Mutational analysis of a minibinder against a thiamine-binding protein domain-containing protein

The target is a thiamine-binding protein domain-containing protein, possibly a single domain of it, with the sequence: MATADLTIIGLGRPDASAREYIAAVQRRLAAQDRVKFQMHAMGTSLEGETADVLALVGELHAVPFELGIPRVYTVLKLDERRDKPGQTLDDKVRSVEELLKED

The starting design is an 88-residue minibinder with the sequence: GKQTVQVETDEEPGYASIDFYDEEGDFLLSLMYLEGYPGEYPPLFQRLVDDAKKVYLAAKARGRFNEPVSAVVETASEVKAFLASLAQ

Predicted complex (target, then binder):
Amino acid sequence: MATADLTIIGLGRPDASAREYIAAVQRRLAAQDRVKFQMHAMGTSLEGETADVLALVGELHAVPFELGIPRVYTVLKLDERRDKPGQTLDDKVRSVEELLKED
Amino acid sequence: GKQTVQVETDEEPGYASIDFYDEEGDFLLSLMYLEGYPGEYPPLFQRLVDDAKKVYLAAKARGRFNEPVSAVVETASEVKAFLASLAQ
């Protein structure tokens, strides 16, 4: 089991809306149920079996190309701890949210 | 708990990322301001991404990128103060 943060950036087509390929990525995410996800700003948090997460990342990386975007720059931070089971995406996100709620 | 916040900036593509790690050094979450992104942000994270934009613009004005900086934080005010120090 792994958690990850993923950002997919389409480049080289300045007339293409970032919203368009981001929406396509979001639809592909919503069309599968093997990897849990939560959308954030530019990125998406993922949780699932490591092989499933990596396979999904490869699929999503290709989405901007399908829309005619010629270059994709993908940032992935993948975290897997086998010595500390039970960490979940929800717990990690909540931990940061709780830090940020105090002004 | 204490967390570590690390900020990275890049010129191409233009971005600033804010990464959170727990007290044991485990990765928690990454937030990113991307130049030109029209996306919708969750309200709690939106203020932080707006601060990341300021950090990116400061890095761009100085012509200095790819120099990760981190701080240990315990409160939202400490996170905001750290980001403000990088945006100067």

Every structure and binding outcome described here is a computational prediction, not a measurement.

Trial 1 introduces Pro42Lys in a binder loop and is predicted to improve binding. The proline has no stable contact with the target, whereas the lysine lies against target Glu97 and forms a salt bridge with it. Pairing a long, positive side chain with this helix carboxylate probably accounts for the gain. The Lys42 design becomes the incumbent, the best design so far and the basis for further mutation.

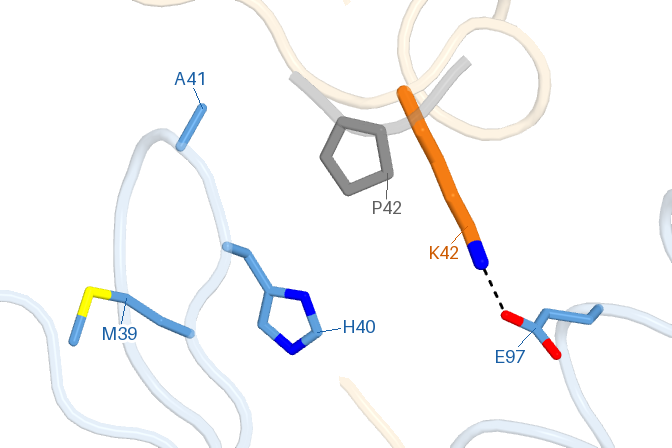
Pro42Lys, with the old side chain in gray, the new one in orange, and target Met39, His40, Ala41 and Glu97 in blue. These views use one predicted model apiece and draw its polar contacts as dashes; the text counts only contacts that most of the models share.

Trial 2, Gln6Arg in the binder's first strand, ranks about level with the incumbent and is not kept. The glutamine makes no lasting target contact, and the arginine only brings a positive charge near target Lys77. It finds no partner, though any repulsion appears to cost little.

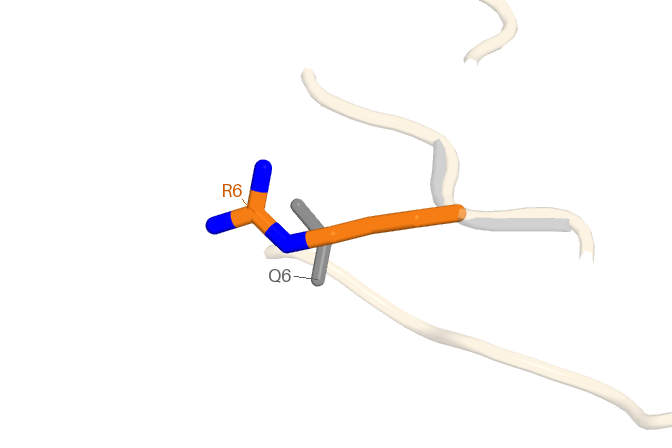
Gln6Arg, with no target residue near enough to be drawn.

Trial 3 makes Phe20Ile in the binder's second strand, leaving the ranking essentially unchanged and the incumbent in place. The phenylalanine touches target Val96 and Leu99, while the smaller isoleucine reaches only Val96. Contacts elsewhere are both gained and lost. A branched hydrophobic side chain seems an adequate substitute for the ring here.

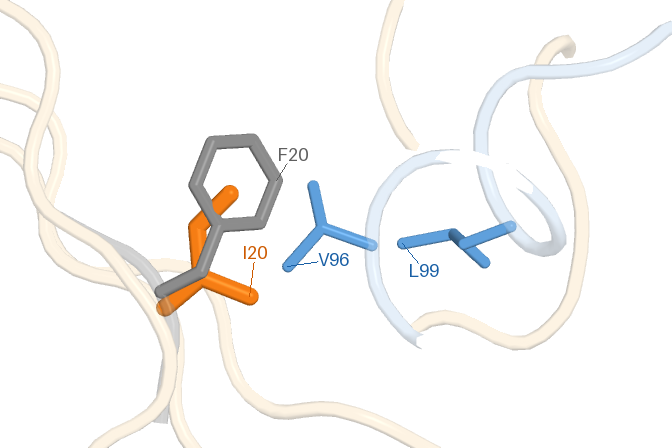
Phe20Ile beside target Val96 and Leu99.

Trial 4, Ser30Trp in the binder's third strand, underperforms in silico. Both residues contact target Asp5 and hydrogen-bond to it through their backbone, and the tryptophan also reaches target Thr7 and Val75. Nearby, binder Phe27 loses its contact with target Asp79. The contacts do not clearly explain the decline, although the bulky indole may disturb the fit of the strand.

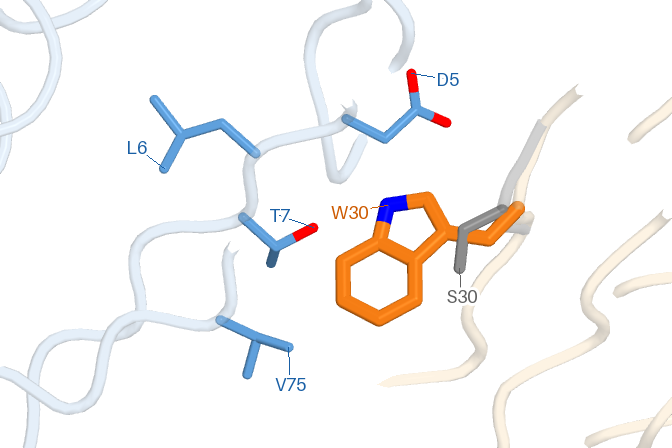
Ser30Trp with target Asp5, Leu6, Thr7 and Val75.

In trial 5, Ser77Asn in the binder's second helix ranks lower than the incumbent. The serine hydrogen-bonds to target Asp103, whereas the asparagine only grazes target Glu102. Binder Tyr37 and Pro38 also lose contacts with target Ala41 and Arg19, respectively. The short hydroxyl may suit the end of the target chain better than the longer amide does.

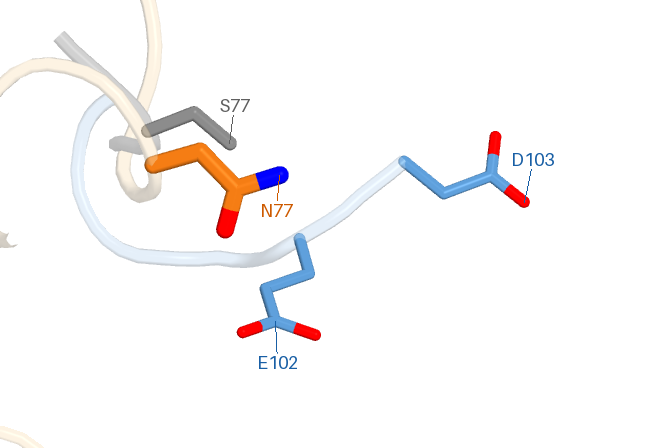
Ser77Asn near target Glu102 and Asp103.

Trial 6 combines Phe20Arg/Ala76Ser, in the binder's second strand and second helix, and is predicted to impair binding severely. Arg20 keeps the contact with target Val96 but loses Leu99. Ser76 retains the backbone hydrogen bond to target Leu99 and adds a bond to the backbone of Leu100, but no longer touches Asp103. Both mutations put polar groups against a hydrophobic helix face, where shedding water is probably costly. Their separate effects are unresolved.

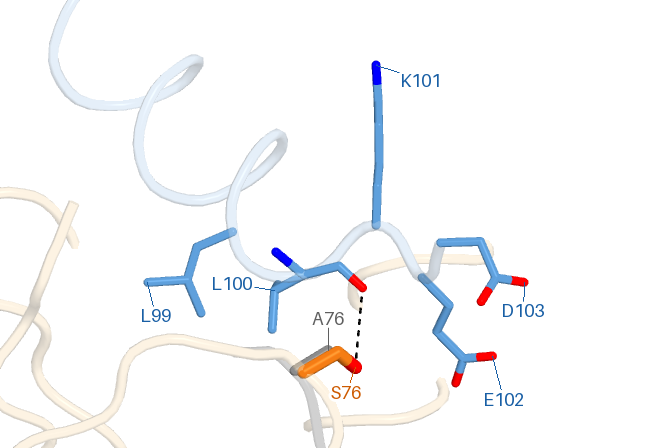
Ala76Ser alongside target residues Leu99 through Asp103.

Trial 7, the binder loop mutation Lys42Gly, is disfavored by the calculation. Glycine has no side chain with which to keep the packing and salt bridge at target Glu97, and it may also loosen the loop. Together with trial 1, this suggests that the benefit at this position comes from the lysine itself, beyond any effect of removing proline.

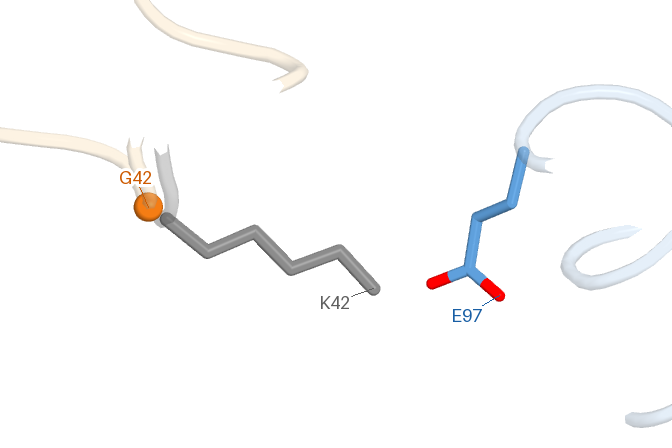
Lys42Gly opposite target Glu97.

Trial 8 places Asp26Glu in the loop before the binder's third strand and outperforms the incumbent in silico. The aspartate forms a salt bridge with target Arg81 and a hydrogen bond with Gln87. The glutamate bridges both Arg81 and Lys92, rests against Gln87 and Lys92, and bonds to the Gln87 backbone. Binder Asp22 also gains a hydrogen bond to target Gln87. The extra methylene apparently lets the same charge reach a second basic partner, although target Asp79 remains close. Glu26 is carried forward with Lys42.

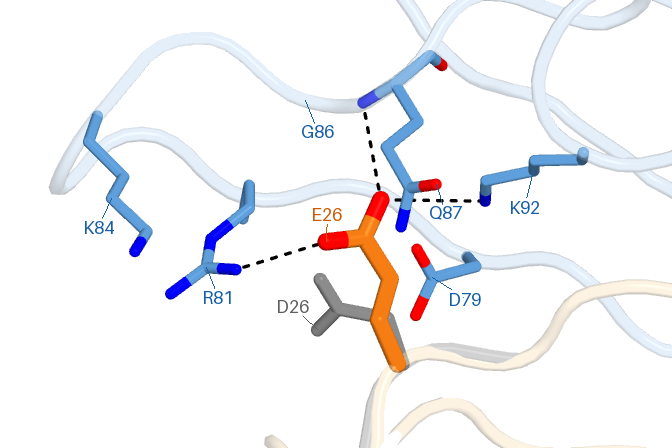
Asp26Glu among target Asp79, Arg81, Lys84, Gln87 and Lys92.

Trial 9, Glu24Tyr in the same binder loop, has no appreciable effect on predicted binding and is not retained. The glutamate's salt bridges to target Arg81 and Lys84 disappear, and the tyrosine makes no persistent contact in their place. These bridges seem to contribute little, perhaps because water competes well for the charges.

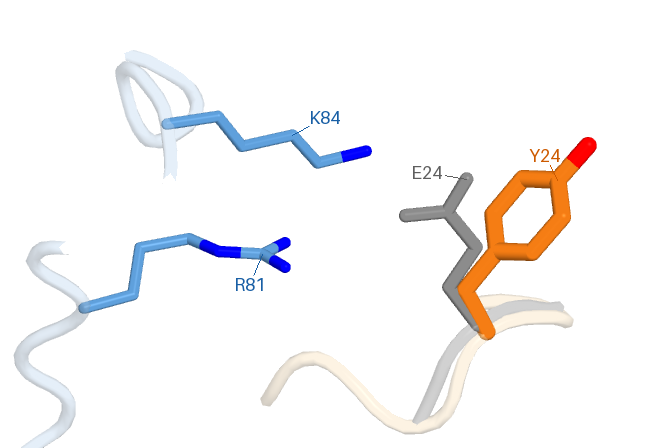
Glu24Tyr near target Arg81 and Lys84.

In trial 10, the binder loop mutations Glu26Asp/Lys42Asp rank lower. Asp26 forms salt bridges with target Arg81 and Lys84 but no longer reaches Lys92. Asp42 loses contact with target Glu97, whose negative charge it now shares. Each mutation removes an interaction associated with an earlier gain, so both plausibly contribute.

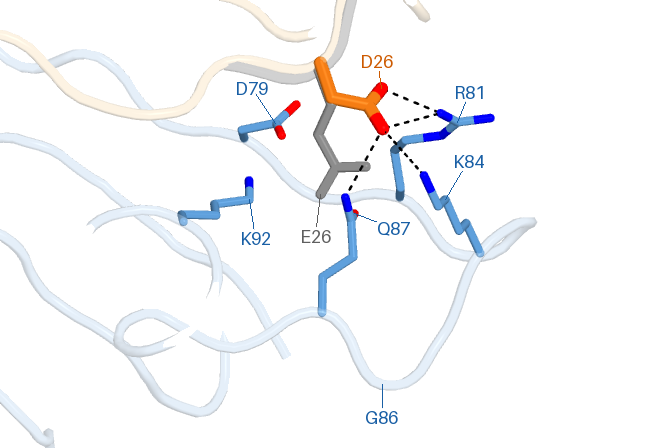
Glu26Asp with target Asp79, Arg81, Lys84, Gln87 and Lys92.

Trial 11 pairs Gln3Phe/Phe45Asp, in the binder's first strand and first helix, and is predicted to impair binding. Phe3 trades a hydrogen bond to the backbone of target Ser95 for packing against that residue, and still touches Leu99. Phe45 lies against target Glu97 and Leu100, whereas Asp45 holds neither contact. A carboxylate would be expected to suit this acidic and hydrophobic patch poorly, but this trial alone cannot apportion the loss.

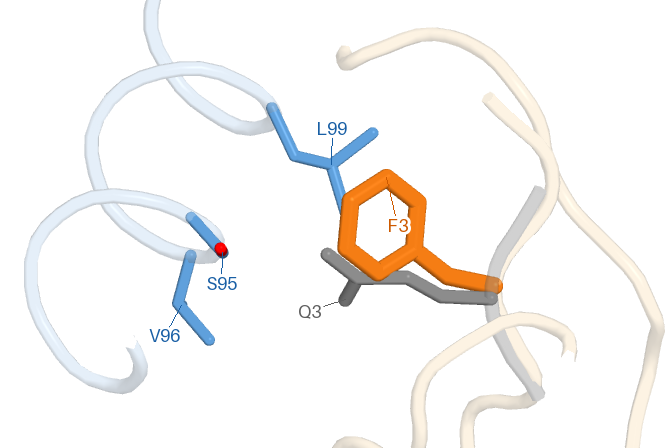
Gln3Phe beside target Ser95, Val96 and Leu99.

Trial 12, Phe27His/Leu34Ile, is favored by the calculation. In the loop before the binder's third strand, His27 preserves the phenylalanine's packing against target Asp5, Lys77 and Asp79 and its backbone hydrogen bond to Lys92, and adds another to Asp79. Within the strand, Ile34 touches target Ile9 and Met42, as the leucine does. Binder Tyr37 shifts from target Ile22 and Ala41 toward Ile9, Tyr21 and the Gly10 backbone. A polar ring may better suit the charged surroundings of position 27, and isoleucine may reposition the following loop, but neither mutation can be credited alone. Both join the incumbent.

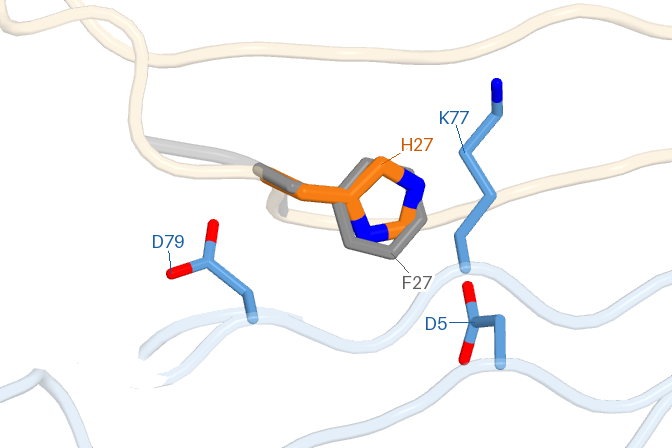
Phe27His against target Asp5, Lys77 and Asp79.

Trial 13 makes Glu24Ser/Glu26Lys within one binder loop and underperforms in silico. Ser24 gives up the salt bridges to target Arg81 and Lys84. Lys26 touches target Asp79 and Lys92 but lacks the glutamate's bridges to Arg81 and Lys92 and its bond to Gln87. Because losing Glu24 is tolerated in trial 9, charge reversal at position 26 is the likelier cause, although removing both acids may compound the effect.

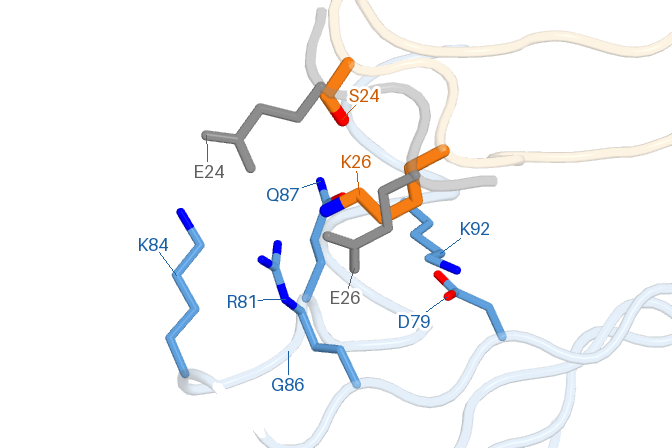
Glu24Ser/Glu26Lys among target Asp79, Arg81, Lys84, Gln87 and Lys92.

Trial 14 applies Gln3Phe alone and ranks on a par with the incumbent, which stays. This first-strand position again exchanges its hydrogen bond to the target Ser95 backbone for packing, while keeping contact with Leu99. The exchange appears roughly even, which points to Phe45Asp as the main liability in trial 11, though the two trials start from different incumbents.

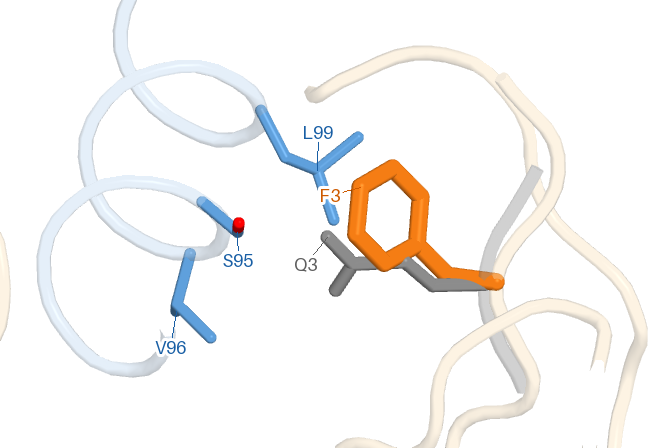
Gln3Phe with target Ser95, Val96 and Leu99.

In trial 15, the calculation disfavors Glu26Asp/His27Phe, which restores two of the binder's original loop residues. Asp26 loses the salt bridge to target Lys92, Phe27 loses the backbone hydrogen bond to target Asp79, and binder Asp22 no longer bonds to target Gln87. The result agrees with the preference for glutamate in trial 8, but since that alone could explain it, a separate benefit of histidine remains unproven.

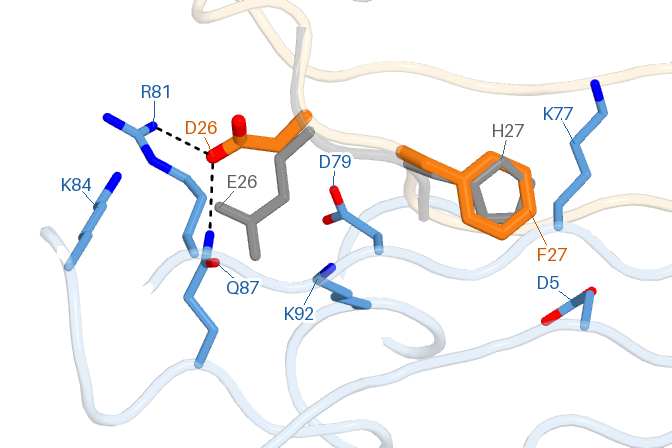
Glu26Asp/His27Phe with target Asp5, Lys77, Asp79, Arg81, Gln87 and Lys92.

Trial 16, His27Lys/Tyr37Trp in the loops flanking the binder's third strand, ranks lower. Lys27 gains a salt bridge to target Asp5 but loses the backbone hydrogen bond to Asp79, and it sits against the like-charged target Lys77. Trp37 adds contacts with target Thr7 and Ile8 and a hydrogen bond to Tyr21, while giving up Ala18 and the bond to the Gly10 backbone. The new interactions apparently fail to make up for those lost, and either mutation could be responsible.

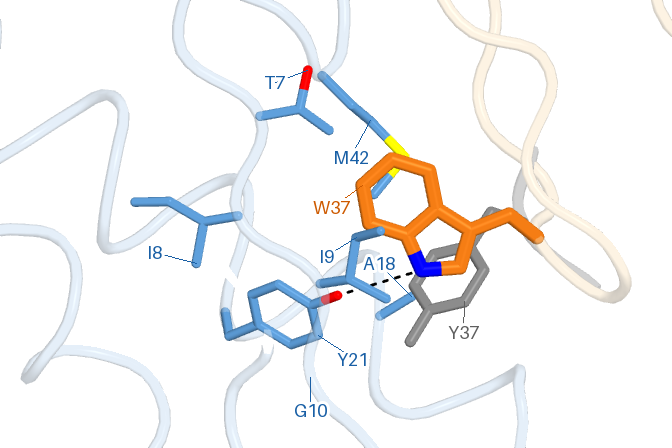
Tyr37Trp amid target Thr7, Ile8, Ile9, Gly10, Ala18, Tyr21 and Met42.

The best design overall is that of trial 12, which carries Asp26Glu/Phe27His/Leu34Ile/Pro42Lys. It ranks far higher than the starting design, and its interface is predicted with confidence. Its sequence is: GKQTVQVETDEEPGYASIDFYDEEGEHLLSLMYIEGYPGEYKPLFQRLVDDAKKVYLAAKARGRFNEPVSAVVETASEVKAFLASLAQ

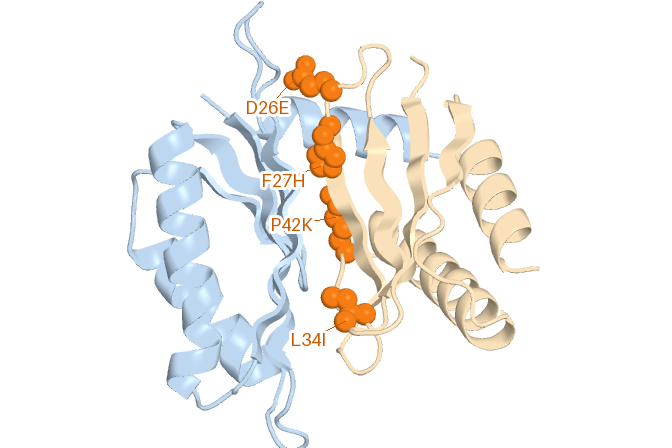
The final complex, with the target in pale blue, the binder in pale orange and the side chains that differ from the start as orange spheres.

The predictions favor a binder that covers the target helix face at Val96, Leu99 and Leu100 with nonpolar side chains, here binder Phe20, Leu28, Leu29, Leu44, Phe45, Leu48, Ala76 and Val79. Isoleucine serves about as well at position 20. Across the target's strands, the modelled interface uses a small Ser30 bonded through its backbone to target Asp5, with binder Pro13, Met32, Ile34 and Tyr37 covering the region around target Thr7, Ile9 and Met42.

The clearest predicted gains come from long, charged side chains: lysine at binder position 42 for target Glu97, and glutamate at position 26 for target Arg81 and Lys92. Binder His27 and Ile34 are favored as a pair, while positions 3, 6 and 24 tolerate the single mutations tried. The calculations argue against shortening Glu26, removing Lys42, or enlarging Ser30 to tryptophan or Ser77 to asparagine. With less certainty, because the mutations come in pairs, they also argue against a positive charge at position 26, Lys27 together with Trp37, and charged or polar replacements at positions 20, 45 and 76, which face the target's hydrophobic helix surface.